# Side-chain changes in a minibinder against Aspergillus nuclease S1

Target, Aspergillus nuclease S1 from Pentapetalae: MGDIHQPLHVGFASDKGGNTIDVHWYKTKQVLHHVWDTNIIETAEERFYNSNADGMVDAIQQNITNEWADQVKRWETCSLNKTACPDIYASEGIKAACDWAYKGVKEESVLEDDYFVSRLPIIYWRLAQGGVRLAATLNRIFG

Starting binder: YSEKEEREALKFVAMELGEDDEERGERIANSVYDSGEEEFKEALKRIKDLVGKKTPIFIILHKLTLRLMELLS

Predicted structure:
């Protein structure tokens, strides 16, 4: 049941990635899926990174090398005889998306500073996790 | 790795890159696998171009992945 309401990516083959939930991002009408792939990131870039994506990338990279270094090793080494761990990646994404994307959200919810601030770290965490796994996988295949 | 296992890993990787466009991500993964070493660099340029034309989450993920490939090598 939770699979059909995943806004990040896992449900896009069967449930359109949560596009059926209409919300407002501040004053702008949106669907929840768009909030997670566009609006949160654009707002963060505007407010914290001078509308410069490289600034956000720098910040996430810094977390990867500092606060998340132990977690990164786990993300890199999830393969026990496989190049990647597709099942574990998908399961972690589903849980994070369900727990935070849908929490407190219903049709026509107005999502503002409280939602933005509480969910931005989840976006950072997912991007770091995805980036590390993708980089590790590519390095293993082609390195 | 068997060819099948390597293609599955690249497919999984490309799905992370093409969150809203699974078909494009899958095509990228297959192109990268089929191309060999020099063509892998060309395929990465194509991935960068496609991400640059897509949603902000894919833009950030692509930029971060390229940095991390070097950092974690």
């Amino acid at each position: 049941m939770g699979d059909i309401h995943q806004p990040l990516h896992v449900g896009f083959a069967s449930d359109k990635g949560g596009n059926t939930i209409d919300v407002h991002w501040y004053k702008t009408k949106q669907v929840l899926h768009h909030v997670w792939d566009t609006n949160i990131i654009e707002t963060a870039e505007e407010r914290f990174y001078n509308s410069n994506a490289d600034g956000m990338v720098d910040a996430i990279q810094q977390n990867i090398t500092n606060e998340w270094a132990d977690q990164v090793k786990r993300w890199e080494t999830c393969s026990l005889n496989k190049t990647a761990c597709p099942d574990i990646y998908a399961s972690e994404g589903i849980k994070a998306a369900c727990d935070w994307a849908y929490k407190g959200v219903k049709e026509e919810s107005v999502l503002e500073d409280d939602y933005f601030v509480s969910r931005l770290p989840i976006i950072y965490w997912r991007l770091a996790q995805g980036g590390v796994r993708l980089a590790a996988t590519l390095n293993r295949i082609f390195g | 790795y068997s060819e099948k296992e390597e293609r599955e890993a690249l497919k999984f990787v490309a799905m992370e890159l093409g969150e809203d466009d699974e078909e494009r991500g899958e095509r990228i993964a297959n192109s990268v696998y089929d191309s060999g070493e020099e063509e892998f660099k060309e395929a990465l340029k194509r991935i960068k171009d496609l991400v640059g034309k897509k949603t902000p989450i894919f833009i950030i993920l692509h930029k971060l992945t390229l940095r991390l490939m070097e950092l974690l090598s």

All structures and effects described here come from computation, and none was measured experimentally.

1. Isoleucine in place of Leu17, with phenylalanine in place of Thr65, is predicted to weaken binding. Both original residues touch target Leu134, and Thr65 also meets target Ala135. A bulky ring may crowd this spot, but the mutant cannot be placed reliably, and neither change is isolated.

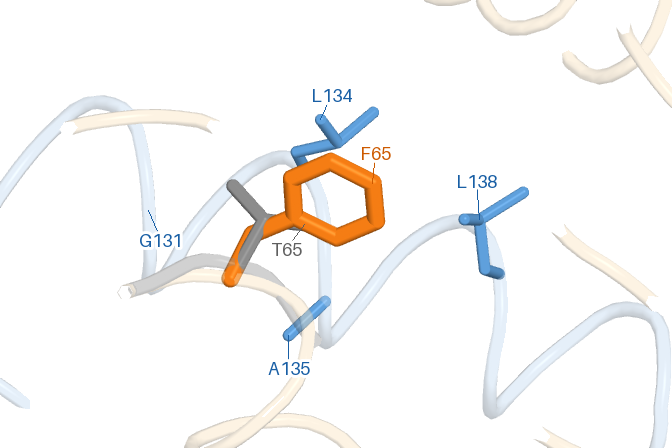
Phenylalanine (orange) in place of Thr65 (gray), with target Leu134 and Ala135 (blue). The close-ups each come from a single predicted structure, whose polar contacts are dashed; the discussion ignores those that don't recur across predictions.

2. With proline in place of Glu22 and valine in place of Leu68, computed binding holds about level. Position 22 stays off the interface. The shorter valine keeps target Val132 but trades target Ile64 and Gly131 for Ala135 as the binder shifts. The starting design remains the parent.

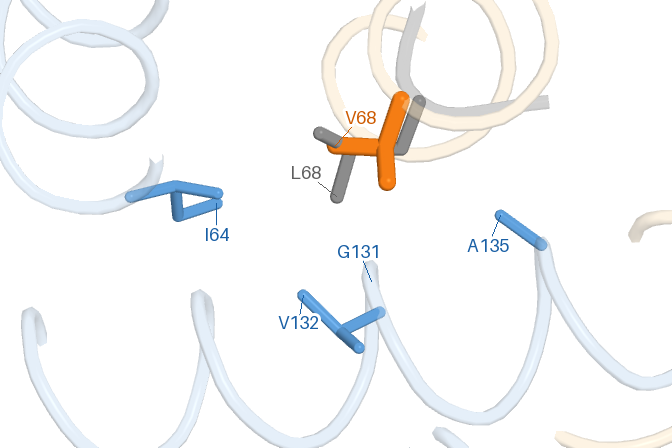
Valine in place of Leu68, with target Ile64, Val132 and Ala135.

3. Glutamate in place of Phe12, arginine in place of Pro56, tyrosine in place of Leu64 and isoleucine in place of Thr65 together score below the parent. No dependable complex emerges. Larger side chains may fit poorly where Pro56 meets target Thr38, Ile41 and Glu42, or where Leu64 meets target Val57, Ile60 and Leu127.

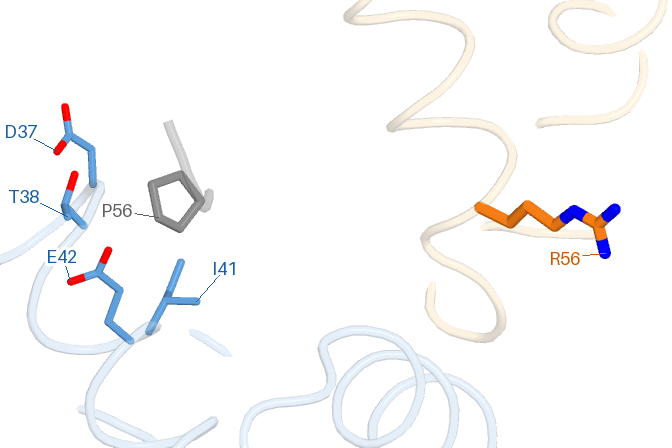
Arginine in place of Pro56, overlaid on the parent's pose near target Ile41 and Glu42.

4. Methionine in place of Tyr1 and alanine in place of Leu10 are predicted to strengthen binding. Neither position contacts the target steadily, so the effect is probably indirect. The binder shifts, bringing its Val13 and Leu17 against target Phe142 and its Glu37 into a salt bridge with target Arg140. This mutant becomes the parent.

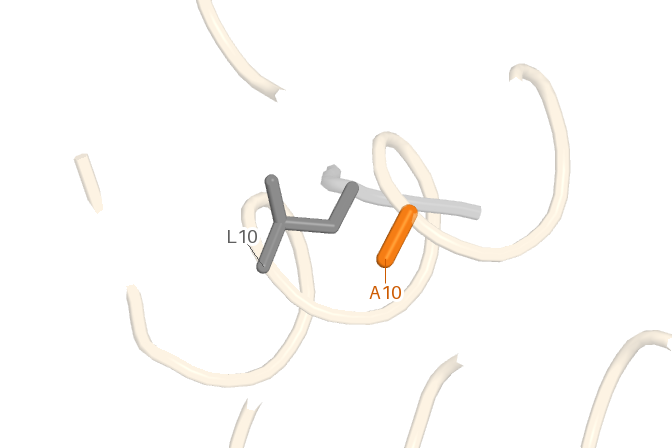
Alanine in place of Leu10, the earlier binder overlaid on the new pose, with no target residue nearby.

5. Computed binding goes down sharply with tyrosine in place of Leu64 and glutamate in place of Leu68. Both leucines cover largely nonpolar surface, Leu68 lying against target Ile64, Gly131 and Val132. Burying a hydroxyl and a charge is probably costly, though the mutant's placement is uncertain.

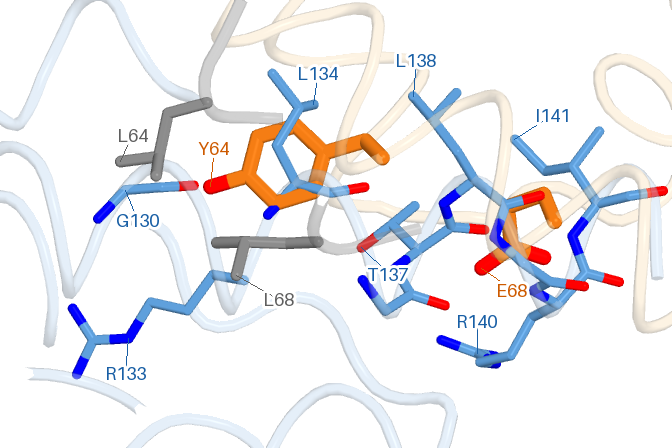
Tyrosine and glutamate in place of Leu64 and Leu68, overlaid on the parent's pose, with target Leu134 and Leu138.

6. Aspartate in place of Leu68, with isoleucine in place of Leu72, scores far below the parent and yields no trustworthy complex. Both leucines rested on target Val132. Since valine was tolerated at binder position 68, charge seems a likelier problem than lost bulk.

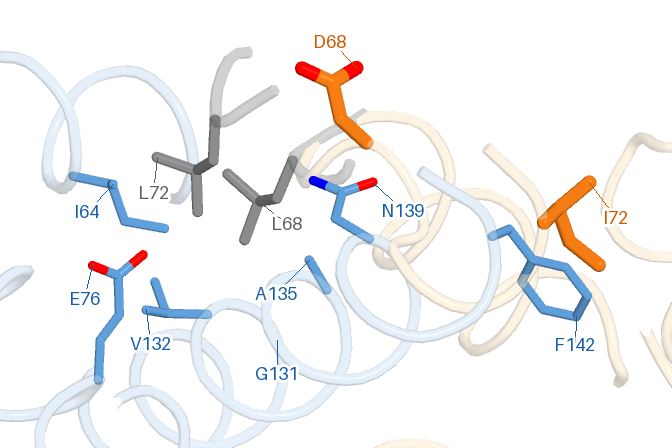
Aspartate and isoleucine in place of Leu68 and Leu72, overlaid on the parent's pose near target Val132.

7. Arginine in place of Lys63 and isoleucine in place of Thr65 leave predicted binding essentially unchanged. Arginine preserves the salt bridge to target Asp54, while isoleucine, branched like threonine, still touches target Leu134 and Ala135. Neither is kept.

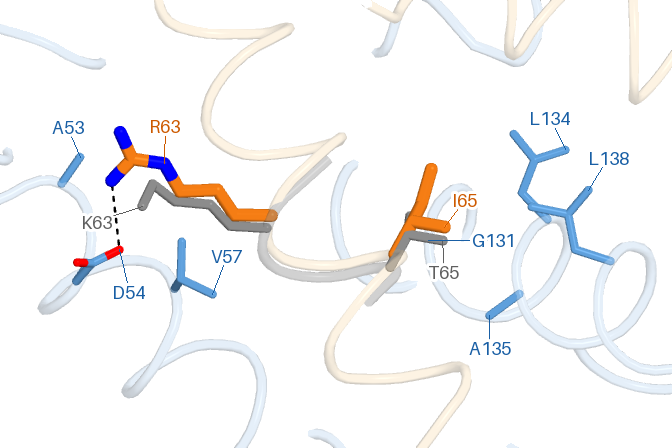
Arginine and isoleucine in place of Lys63 and Thr65, with target Asp54 and Leu134.

8. Threonine in place of Val32, tryptophan in place of both Glu37 and Arg46, and histidine in place of Leu72 lower computed binding. The tryptophans find packing partners, Trp46 reaching target Pro7, Tyr89 and Leu134, but salt bridges to target Arg140 and Asp3 disappear. Binder Thr32 and His72 only graze the surface. The new packing apparently fails to repay these losses.

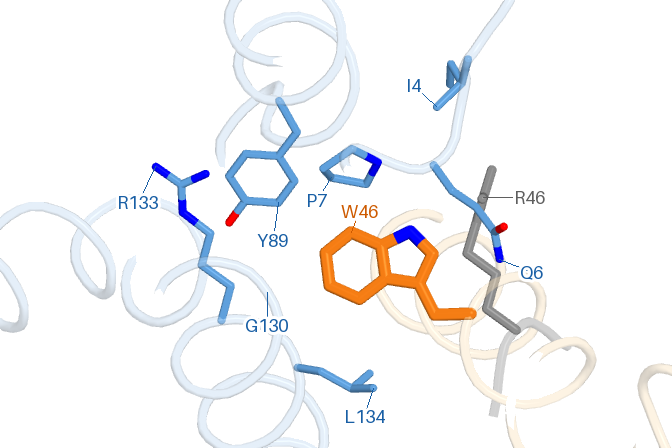
Tryptophan in place of Arg46, with target Pro7, Tyr89 and Leu134.

9. Methionine in place of Arg46, tyrosine in place of both Pro56 and Arg67, and leucine in place of Ser73 are predicted to weaken binding greatly. In the parent, Arg46 pairs with target Asp3, and Arg67 with target Asp54 and Asp58. Neutral replacements cannot form those salt bridges, though without a reliable structure the cause stays open.

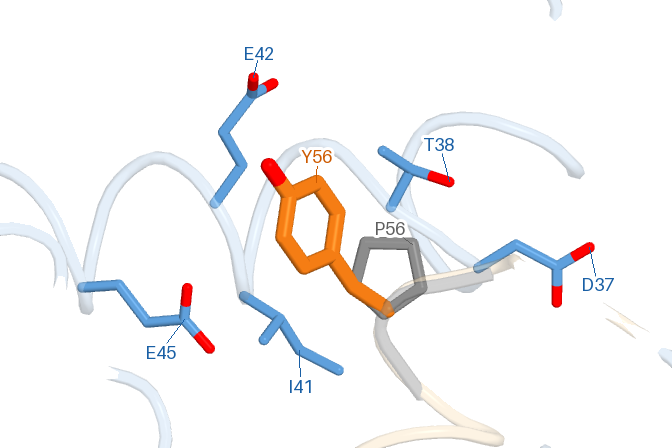
Tyrosine in place of Pro56, with target Thr38, Ile41 and Glu42.

10. Threonine in place of Phe40, with tyrosine in place of Ile47, scores far above the parent. Both positions lose partners, retaining only target Ile141 and Leu138, respectively. Elsewhere, binder Glu37 and Ala43 gain target Lys82 and Thr137. These contacts hardly explain so large a gain. Both changes carry forward.

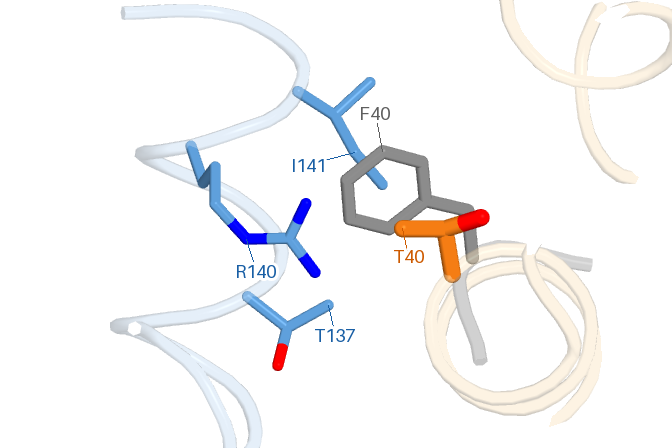
Threonine in place of Phe40, with target Thr137, Arg140 and Ile141.

11. With histidine in place of Glu39, aspartate in place of Thr65, threonine in place of Arg67 and leucine in place of Ser73, computed binding goes down steeply. The mutant has no well-defined placement. Plausible causes are a charge beside target Leu134 and Ala135, and the loss of Arg67's salt bridges and its hydrogen bond to target Gln61.

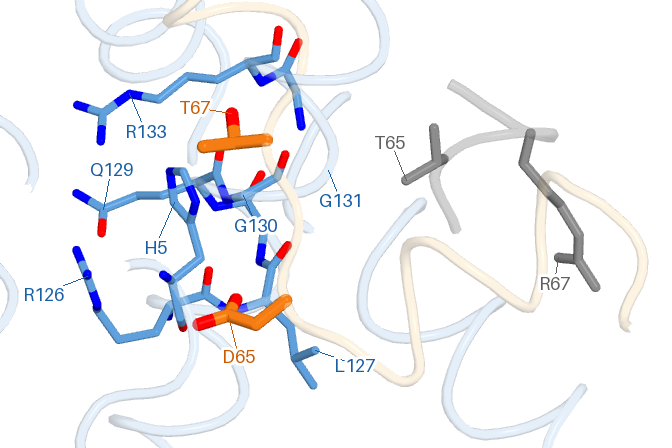
Aspartate and threonine in place of Thr65 and Arg67, overlaid on the parent's pose, with target Leu127 and Gly131.

12. Glutamine in place of Leu71 and phenylalanine in place of Leu72 score below the parent. Glutamine exchanges packing against target Thr65 for hydrogen bonds to target Gln61 and Thr65, and position 72 moves from target Val132 to target Val72. Such hydrogen bonds may earn little because water competes for them.

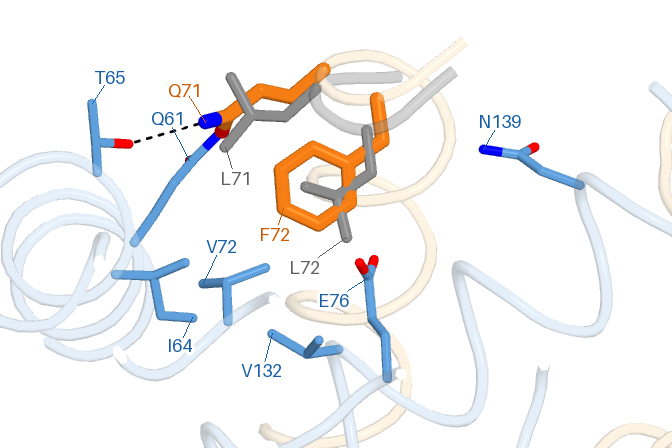
Glutamine and phenylalanine in place of Leu71 and Leu72, with target Gln61, Thr65 and Val72.

13. Aspartate in place of Glu39 and lysine in place of Thr40 are predicted to weaken binding greatly. Position 39 lets go of target Cys85, and position 40 switches from target Ile141 to Phe142. The binder shifts and its Val13, Ala14 and Leu17 lose that ring, suggesting that lysine competes with the first helix.

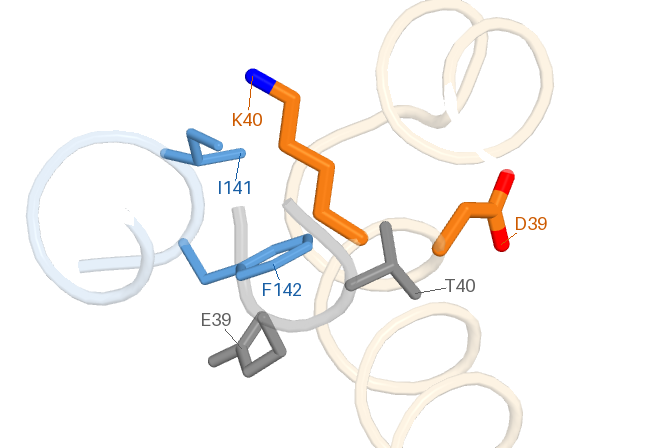
Aspartate and lysine in place of Glu39 and Thr40, the parent overlaid on the new pose near target Ile141 and Phe142.

14. Isoleucine in place of Asp20, with lysine in place of Thr40, scores far below the parent. Position 20 has no lasting target contact either way. Lysine again takes target Phe142 while binder Ala14 and Leu17 lose it, so lysine seems ill suited to this parent.

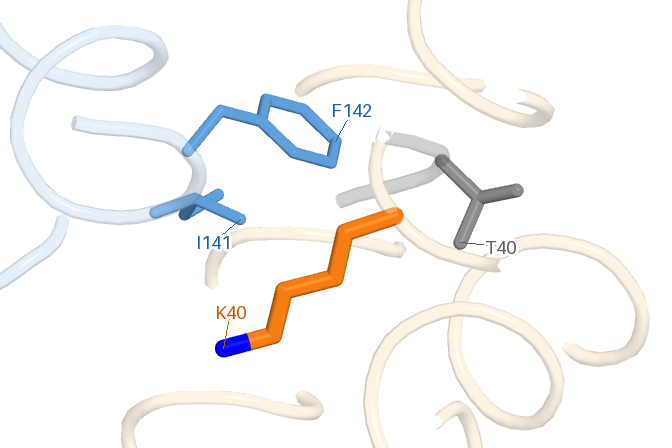
Lysine in place of Thr40, the parent overlaid on the new pose near target Ile141 and Phe142.

15. With leucine in place of Ala10, threonine in place of Glu38, lysine in place of Thr40 and isoleucine in place of Tyr47, computed binding goes up sharply. Lys40 lies against target Phe142 and now hydrogen-bonds to target Asn139. Binder Thr38 brushes the same ring, and position 47 releases target Leu138. As the binder shifts, its Val13, Ala14 and Leu17 lose target Phe142, but the restored Leu10 covers that ring and target Ile141. Lysine's value therefore appears to depend on its companions. All four changes carry forward.

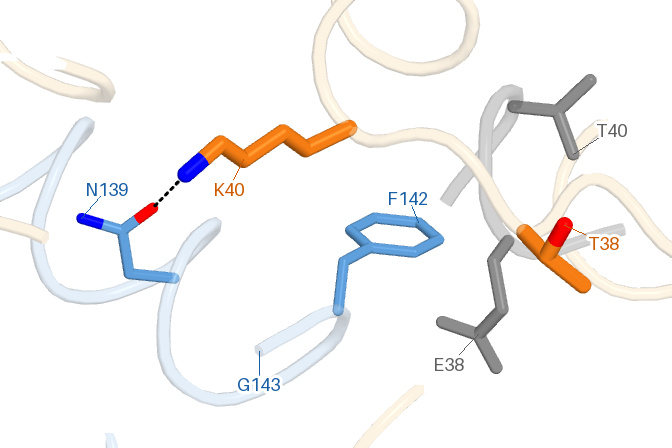
Threonine and lysine in place of Glu38 and Thr40, the earlier binder overlaid on the new pose near target Asn139 and Phe142.

16. Serine in place of Glu16 and valine in place of Ile57 score about level with the parent, which stays. Serine gives up hydrogen bonds to target Ile4 and His5 but removes a negative charge beside target Asp3, effects that may cancel. Valine preserves the backbone hydrogen bond with target Asp37.

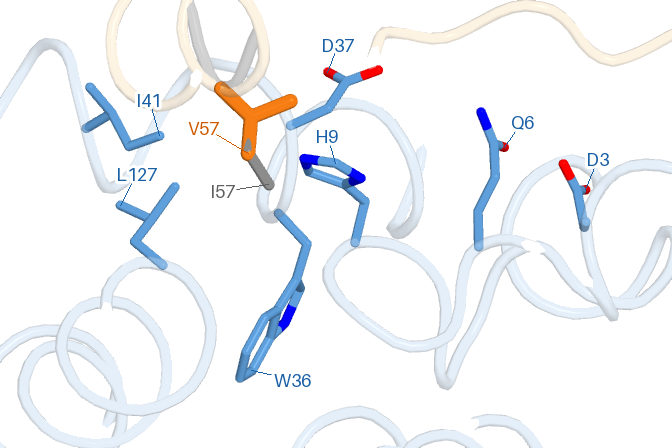
Valine in place of Ile57, with target His9, Asp37 and Ile41.

17. Tyrosine in place of Glu16, tryptophan in place of Leu61, glycine in place of Lys63 and aspartate in place of Leu64 are predicted to weaken binding severely. Both aromatics hydrogen-bond to the target backbone. However, glycine forfeits the salt bridge to target Asp54 and may loosen the helix, while aspartate retains only target Val57 from leucine's broad footprint.

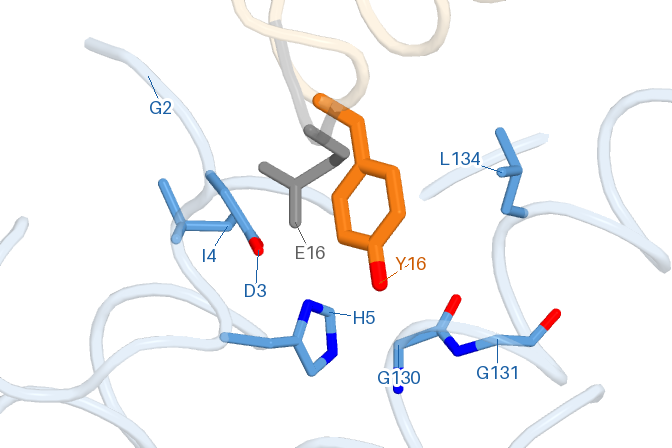
Tyrosine in place of Glu16, with target Asp3, His5 and Gly130.

18. Arginine in place of Lys40 and leucine in place of Ile60 make little difference to computed binding. Arginine keeps lysine's contacts with target Asn139 and Phe142. Leucine stays on target Ala53, Met56 and Leu127, trading target Val57 for Ile41. Similar chemistry seems to suffice, and neither change is kept.

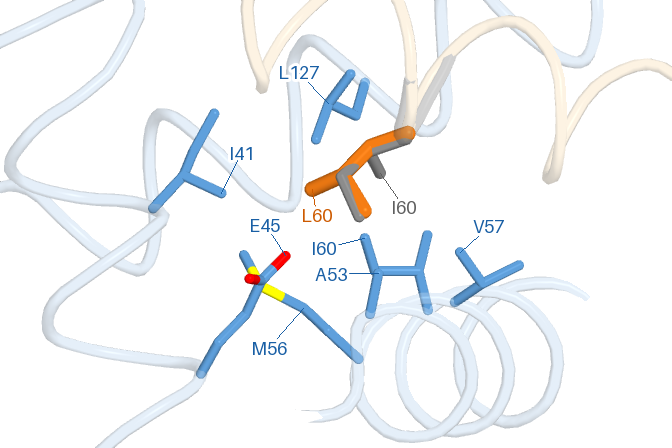
Leucine in place of Ile60, with target Ile41, Met56 and Leu127.

The best design is mutant 15, which scores far above the start with methionine in place of Tyr1, threonine in place of Glu38 and lysine in place of Phe40: MSEKEEREALKFVAMELGEDDEERGERIANSVYDSGETEKKEALKRIKDLVGKKTPIFIILHKLTLRLMELLS

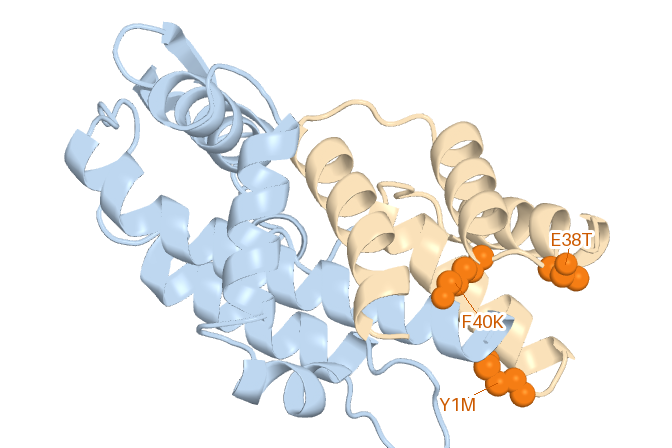
The final complex, target pale blue and binder pale orange, with side chains that differ from the start as orange spheres.

Against this target, the predictions favor an aliphatic face on the binder's fourth helix. Its Ile57, Ile60, Leu61, Leu64 and Leu68 cover a surface that includes target Ile41, Val57, Leu127 and Val132, flanked by binder Pro56, Leu71 and Leu72. Alongside, they favor positive side chains at binder positions 63 and 67, facing target Asp54 and Asp58. Around target Asn139, Ile141 and Phe142, they favor lysine or arginine at binder position 40, accompanied by binder Leu10, Thr38 and Ile47.

Although no change was tested alone, the predictions argue against acids at binder positions 64, 65 and 68, bulky replacements at 56, aromatic rings at 64 and 65, and removing Arg67.